# Substitutions in a nanobody directed at a type-4 uracil-DNA glycosylase

A tryptophan on a β-strand marks the site considered here on a bacterial type-4 uracil-DNA glycosylase, an enzyme that removes uracil from DNA. The binder is a 116-residue nanobody. All structures and outcomes below are computed rather than measured.

Target sequence: MLETPDRNQLILELKRYLNYLKDMGYDELPLATHLNLNASPPLTSTQTVVTPTSPMAKNPRQKVIKKPASVADSPKGLTGQAGLQAIQKEMGDCTLCKLSKGRKTIVFGSGNPNADLLFIGEGPGADEDEQGLPFVGRAGKKLTEIIEKGMKLSRQDDTYICNIVKCRPPGNRDPEKEEIEACKPFLQKQVQAVRPKVIVALGKPAATTLLGRNVAITKERGNWHEFEGVPLMLTFHPAYLLRAYTLENRQAVMDDMTQVLEALRK

Starting nanobody: QLQLVESGGGLVQAGGSMRLSCAASGTSSIIYMGWHRQAPGKQRELVAKILARLIIYDDSVKGRFTISRDNTKNTVYLQMNSLKVEDTAVYYCAAKPLGYGGETYWGQGTQVTVSS

Predicted complex (target, then binder):
């Protein structure tokens, strides 16, 4: 049971939710009568774009065919675990933005330091701040379901996960532009150290930060973008799936992840 | 809209080499460029693709074919070496624009025939 929130906190949470819906392309609240509640959405992701002979049968390929990445702009040219450890040492007890004043822990990231697949979210919530790990609350459990049940991957062995800011904002507010810009160089170094083959941005704030422009997530998810030469897929934040619990939204995320799996396995 | 123009196909003896080119015209930035092929009586299959910096080859062409891209000309190339009769097919260029509304665009195809 959550604590009894004050009225101002509820209004702030509602504003964030409404802005999230607006940014995803909803200009009005969806009603049940506007949703197709029939249990038979199309089985394919062939909305309007169809490649006539895209890979017909994918061979289960070794997705661990990886070569040592070239030296990147990571600290001291280090990559993998050594590169990530060097970034953490550089951060130390970071005070580059005001989020340092309210955090309990720095939530740097977790997973395989040499993963081919990197997930990037917005920032820590209460559970993440308490545990020092990204995506361990309710949204984090949904992300784990997407990775392990939907994609048939191991969250620990096949992915690395981090956020655009590493410190929890007070009251779970959205991070401010100044806070994001102060923290973003560490994110860039993490990408260079991990050397992923594919990046997934989870929700609008991550997508906006990585692309350097506003993003309408419901219009732009499921399309390929790029970040520093790495293919970038945009999808809904797992927290959105908890709030707008529809088959359409779950299928959209799984369609996006199917494209990611295809990119990793050829 | 994107328009894709392939060139470079033709007849070549087994063991020979050939270079295909595909130029994209239009104002859209392109995230994906690639080559597919369709042999007689078979389904179209991927040969090679570039998705941002990620390069993928079909196993049957690894080590023999090289895909490359000239971003200033929006042109993708397929250098085909050590050609085999089994490489005989119509080769299609494909491209996908960067970002929202991107759909895959296809060229008309160019015939590659490898004689023994």
């Amino acid at each position: 049971m959550l604590e009894t929130p004050d009225r101002n906190q509820l209004i702030l949470e509602l504003k964030r939710y409404l802005n999230y819906l607006k940014d995803m392309g909803y200009d009005e609240l969806p009603l049940a009568t506007h949703l197709n509640l029939n249990a038979s959405p199309p089985l394919t992701s062939t909305q309007t774009v169809v490649t006539p002979t895209s890979p017909m049968a994918k061979n289960p390929r070794q997705k661990v065919i990886k070569k040592p990445a070239s030296v990147a702009d990571s600290p001291k040219g280090l990559t993998g675990q050594a590169g990530l450890q060097a970034i953490q040492k550089e951060m130390g007890d970071c005070t580059l933005c005001k989020l340092s004043k309210g955090r309990k822990t720095i939530v740097f990231g977790s997973g395989n330091p040499n993963a081919d697949l990197l997930f990037i979210g917005e920032g820590p919530g209460a559970d993440e701040d308490e545990q020092g790990l990204p995506f361990v609350g309710r949204a984090g459990k949904k992300l784990t379901e997407i990775i392990e049940k939907g994609m048939k991957l191991s969250r620990q062995d096949d992915t690395y996960i981090c956020n655009i800011v590493k410190c929890r904002p007070p009251g779970n507010r959205d991070p401010e532009k100044e806070e994001i810009e102060a923290c973003k160089p560490f994110l860039q170094k993490q990408v260079q150290a991990v050397r992923p083959k594919v990046i997934v941005a989870l929700g609008k704030p991550a997508a906006t930060t990585l692309l350097g422009r506003n993003v309408a997530i419901t219009k732009e998810r499921g399309n390929w973008h790029e970040f520093e030469g790495v293919p970038l897929m945009l999808t809904f934040h797992p927290a959105y799936l908890l709030r707008a619990y529809t088959l359409e939204n779950r299928q959209a995320v799984m369609d996006d992840m199917t494209q990611v799996l295809e990119a990793l396995r050829k | 809209q994107l328009q894709l123009v392939e060139s470079g196909g033709g007849l070549v003896q087994a063991g020979g080499s050939m270079r295909l080119s595909c130029a994209a015209s239009g104002t859209s930035s392109i995230i994906y460029m690639g080559w597919h092929r369709q042999a007689p009586g078979k389904q179209r299959e991927l040969v090679a693709k570039i998705l941002a910096r990620l390069i993928i080859y079909d196993d049957s062409v690894k080590g023999r074919f090289t895909i490359s891209r000239d971003n200033t000309k929006n042109t993708v190339y397929l250098q085909m070496n050590s050609l085999k009769v089994e490489d005989t097919a119509v080769y299609y260029c494909a491209a996908k624009p960067l970002g929202y509304g991107g759909e895959t665009y296809w060229g008309q195809g160019t015939q590659v025939t490898v004689s023994s």

Numbering is sequential along each chain and follows no antibody scheme. In the starting model, binder Ile31 in CDR1 and Leu51 in CDR2 rest against that tryptophan, target Trp224, while Gly99 in CDR3 pairs with its backbone. Each mutant is made from the parent, the best design up to that point. Substitutions are always in the binder.

## Ala52 to Gly

Ala52 in CDR2 lies against target Pro231. Built from the parent, the Gly mutant is predicted to be the weaker binder. It has no reliably modelled pose; losing the methyl group may remove packing or loosen the loop.

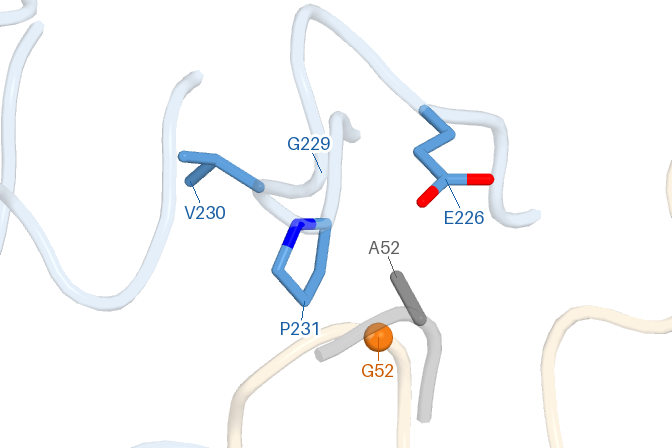
Ala52 to Gly, with the old side chain in gray, the new residue in orange and target Glu226, Gly229, Val230 and Pro231 in blue. In every panel, a dashed line is a polar contact in that particular model; the text goes by what most predictions agree on, which may be fewer bonds.

## Ile56 to Asp

Ile56 in CDR2 contacts Ala263 and Lys266 at the target's C-terminal end. With Asp, predicted affinity increases, and this mutant becomes the parent. Asp56 lies against target Arg265, while binder Ile31 gains contact with target His225 and the Gly102 backbone hydrogen-bonds to target Asn223. A carboxylate probably suits the basic terminus better than a hydrocarbon does.

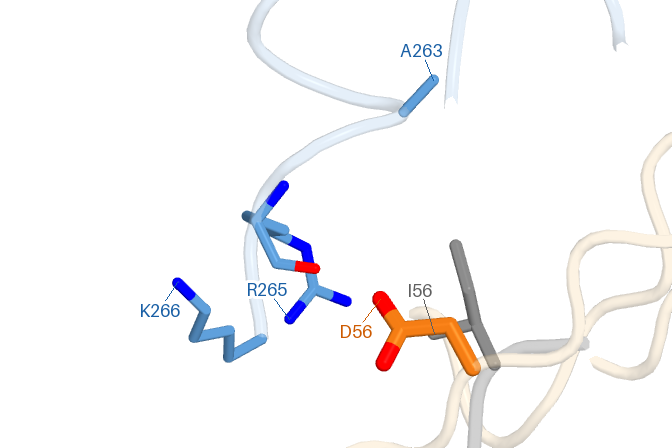
Ile56 to Asp, beside target Ala263, Arg265 and Lys266.

## Ala52 to His

Ala52, the neighbour of target Pro231, now receives a ring. The computed verdict is greatly reduced binding, and no dependable pose emerges. Taken with the Gly result, this suggests a space that fits a methyl group and little more.

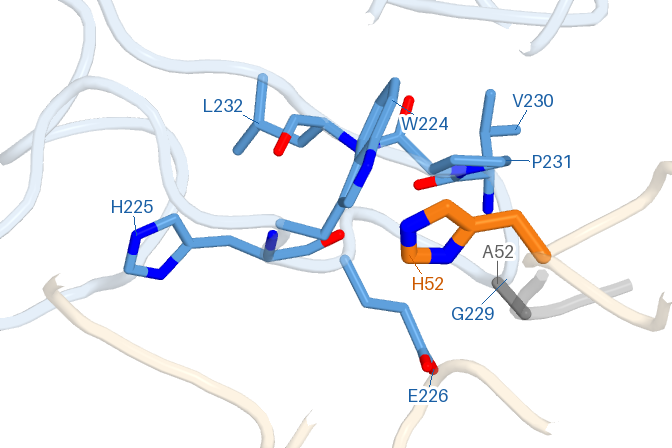
Ala52 to His, overlaid on the parent's pose, with target Trp224, Glu226, Val230 and Pro231.

## Gly102 to Lys

Gly102 in CDR3 hydrogen-bonds through its backbone to target Asn223. The Lys mutant is predicted to bind more strongly than the parent and is carried forward. Lys102 contacts target Gly222, and hydrogen bonds appear from binder Lys49 to the target Ala263 backbone and from the binder Gly99 backbone to Asn223. These gains may outweigh repulsion from nearby target Arg221.

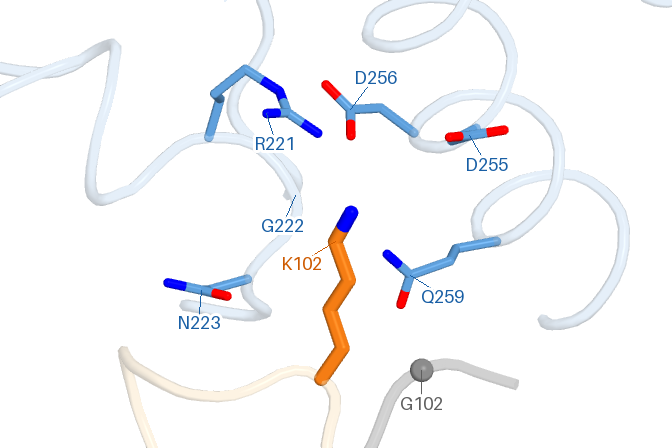
Gly102 to Lys, with target Arg221, Gly222, Asn223, Asp255 and Asp256.

## Leu51 to Ile

Leu51 in CDR2 touches both Trp224 and Pro231 of the target. Set against the parent, the Ile mutant is by far the weaker predicted binder. It cannot be placed with confidence. Because the side chains are isomers, shape is the likely cause: branching next to the backbone may fit poorly against these rings.

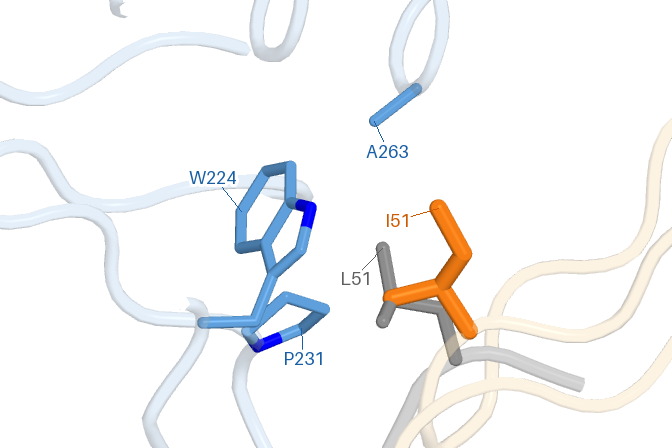
Leu51 to Ile, with target Trp224, Pro231 and Ala263.

## Asp56 to Asn

In the current parent, Asp56 forms a salt bridge with target Arg265. With Asn, modelled affinity decreases. The amide only grazes target Ala263 and Arg265, and the Lys49 and Gly99 hydrogen bonds that arrived with Lys102 disappear. Since Asn is close to Asp in size, the charge appears to be what matters.

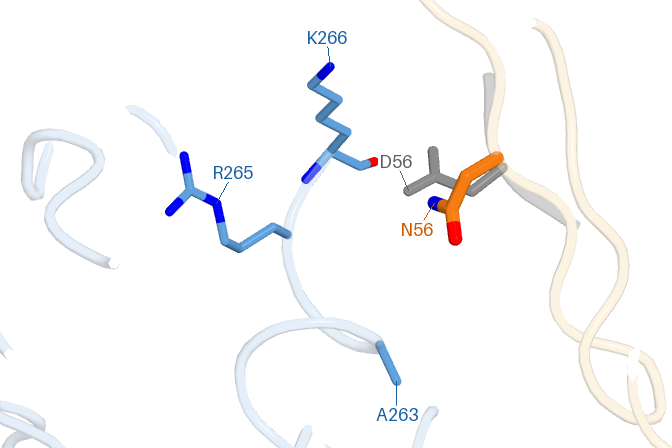
Asp56 to Asn, near target Ala263, Arg265 and Lys266.

## Ser29 to Leu and Arg53 to Glu

Ser29 in CDR1 has no consistent target contact; Arg53 in CDR2 pairs backbones with target Gly229 and touches Val230. The prediction for the pair is sharply reduced binding. The pose is uncertain. Glu53 might be repelled by target Glu228, but the effects of the substitutions cannot be separated.

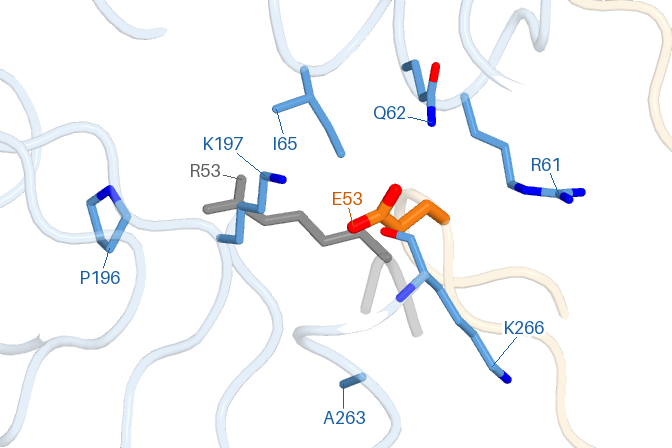
Arg53 to Glu, with target residues including Pro196, Lys197, Ala263 and Lys266.

## Ile31 to Arg and Gly101 to Asp

Ile31 rests on target Trp224 and Glu226, and the backbone of Gly101 in CDR3 hydrogen-bonds to target Asn223. This mutant is expected to bind far more weakly than the parent. No trustworthy pose results, and either new charge could disturb the fit along the strand.

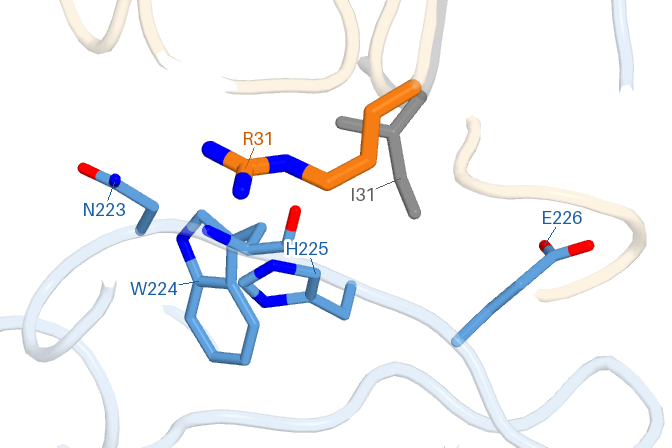
Ile31 to Arg, overlaid on the parent's pose, with target Asn223 through Glu226.

## Arg53 to Ile and Leu98 to Arg

Arg53 lies along target Gly229 and Val230, while Leu98 in CDR3 contacts target His225. Of mutant and parent, the mutant is predicted to be much the weaker binder. Its placement is unresolved, so contacts cannot show which substitution is responsible.

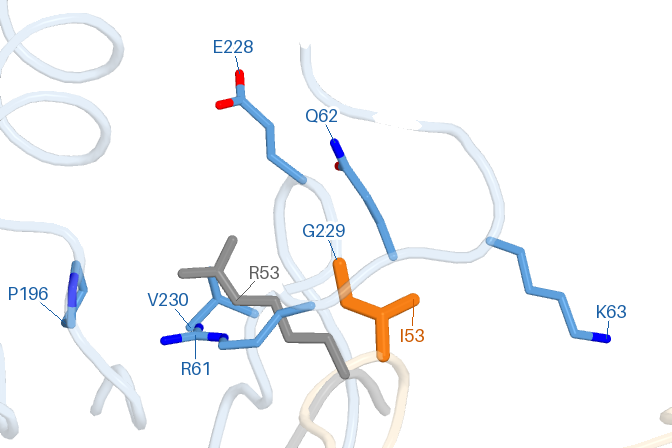
Arg53 to Ile, with target residues including Glu228, Gly229 and Val230.

## Lys102 to Thr

Lys102 lies against target Gly222, close to Arg221. With Thr, predicted affinity falls steeply. The pose shifts: Thr102 only brushes target Asn223, binder Tyr100 settles on target Lys219 and Glu220, and binder Gly99 loses its bond to Asn223. A short, branched side chain probably cannot reproduce the packing of Lys.

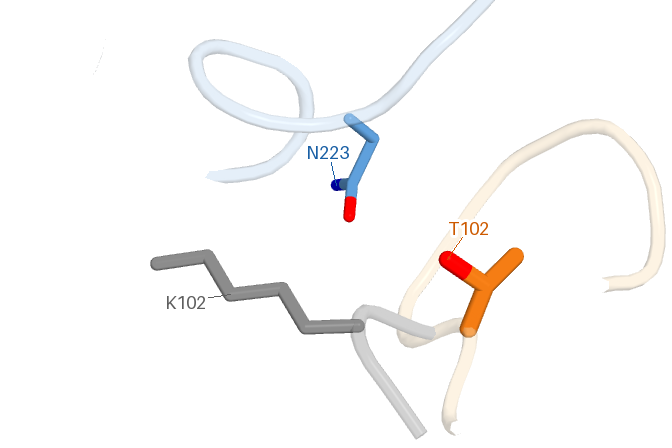
Lys102 to Thr near target Asn223, with the parent overlaid on the mutant's pose.

## Gly101 to Ser

Gly101 meets target Asn223 through its backbone alone. The computed verdict on Ser is improved binding, making this mutant the parent. Ser101 keeps that bond, touches target Trp224 and hydrogen-bonds to its backbone. Binder Lys102 gains a backbone bond to Asn223 as Gly99 loses its own. The small hydroxyl plausibly helps by satisfying an exposed backbone group on the strand.

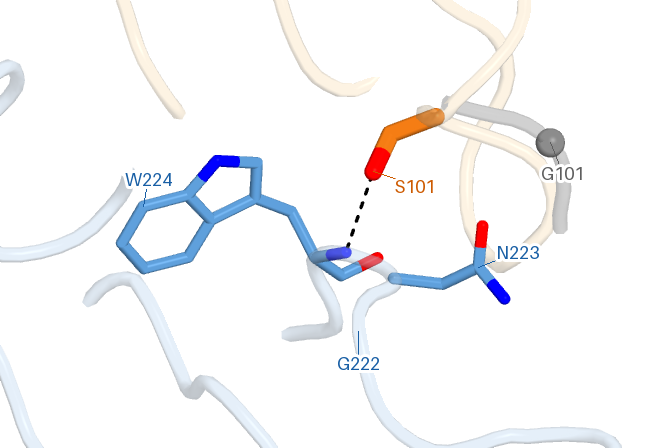
Gly101 to Ser, beside target Gly222, Asn223 and Trp224.

## Arg53 to Leu

In this parent, Arg53 pairs with target Gly229 and also hydrogen-bonds to the backbone of target Glu228. The Leu mutant is a far weaker predicted binder than the parent. The Gly229 pairing survives, but the Glu228 bond is lost and the nanobody shifts. This acidic loop seems to prefer a long, positive hydrogen-bond donor.

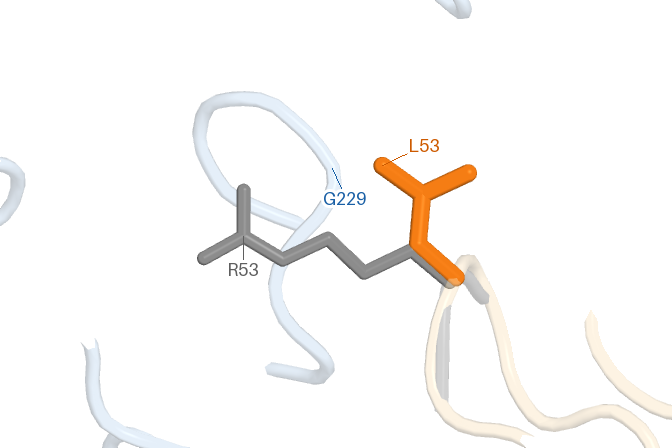
Arg53 to Leu near target Gly229, with the parent overlaid on the mutant's pose.

## Ser101 to Tyr

Ser101 hydrogen-bonds to target Asn223 and Trp224. The Tyr mutant is modelled as much the weaker binder. Tyr101 lies against target Gly222 and Asn223 and gives up Trp224, while binder Lys102 loses its contact with Gly222 and a bond to the target Arg221 backbone. The ring probably crowds out its neighbour.

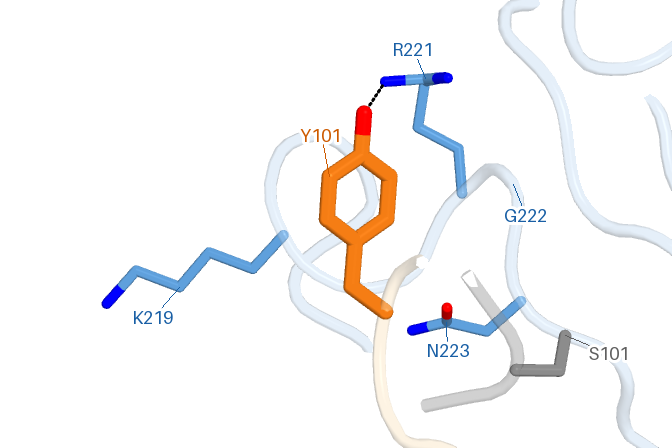
Ser101 to Tyr, with target Lys219, Arg221, Gly222 and Asn223 and the parent overlaid on the mutant's pose.

## Leu51 to His and Tyr100 to Ile

Leu51 contacts target Trp224 and Pro231, whereas Tyr100 in CDR3 now only skims target Asn223. The double mutant's predicted affinity drops greatly. Both new residues keep those contacts, but binder Lys49, Leu54 and Asp56 lose theirs with target Glu262, Ala263 and Arg265, respectively. His51 may unsettle CDR2, though a contribution from Ile100 cannot be excluded.

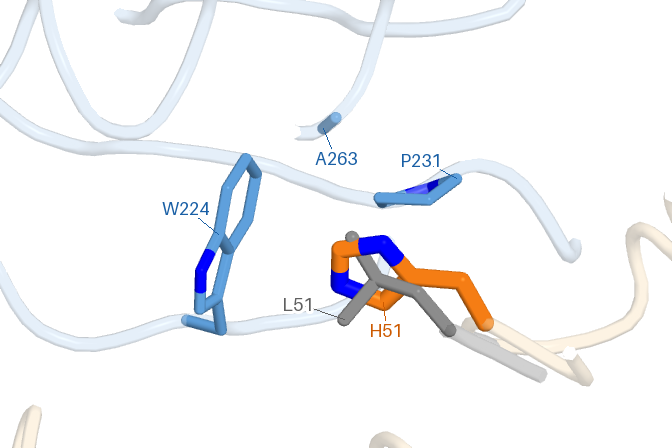
Leu51 to His, with target Trp224, Pro231 and Ala263.

## Leu98 to Thr and Tyr100 to His

Leu98 rests on target His225, and Tyr100 lightly touches target Asn223. The prediction is improved binding, and both substitutions are kept. Thr98 makes only marginal contact with target Trp224 and His225, as does His100 with Asn223. The contacts do not explain the gain, and neither substitution can be credited alone.

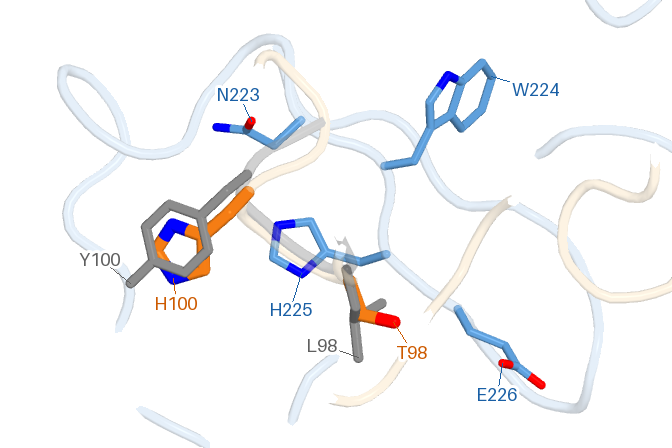
Leu98 to Thr and Tyr100 to His, with target Asn223 through Glu226.

## The resulting design and the target's preferences

The best design carries Asp56, Thr98, His100, Ser101 and Lys102. It is predicted to bind far more strongly than the starting nanobody, with a confidently modelled interface.

Final sequence: QLQLVESGGGLVQAGGSMRLSCAASGTSSIIYMGWHRQAPGKQRELVAKILARLIDYDDSVKGRFTISRDNTKNTVYLQMNSLKVEDTAVYYCAAKPTGHSKETYWGQGTQVTVSS

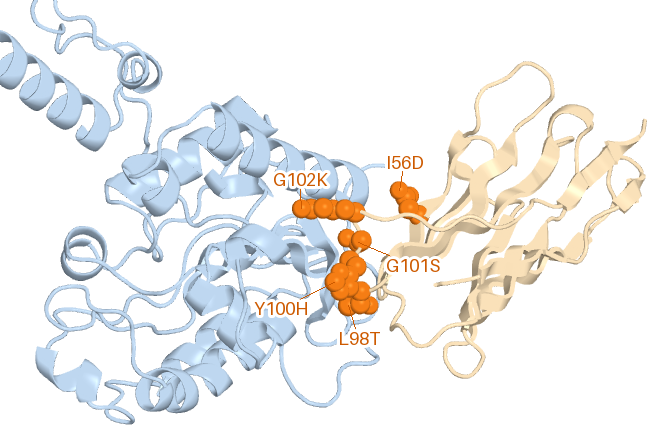
The final complex, with the target in pale blue, the binder in pale orange and side chains that differ from the start as orange spheres.

The predictions favor a closely fitted nonpolar core, with binder Ile31, Leu51, Ala52 and Leu54 covering target Trp224 and Pro231. Backbone pairing flanks it, from binder Arg53 to target Gly229 and from binder Gly99 to target Trp224. Around this core, they favor Arg at binder position 53, a negative charge at 56 facing target Arg265, a small hydroxyl at 101 and the long Lys side chain at 102. Thr98 and His100 are favored as a pair, for reasons that remain unclear.

The same predictions argue against shrinking or enlarging Ala52, β-branching at 51 or 102, a nonpolar replacement for Arg53, neutralizing Asp56 and placing a bulky ring at 101.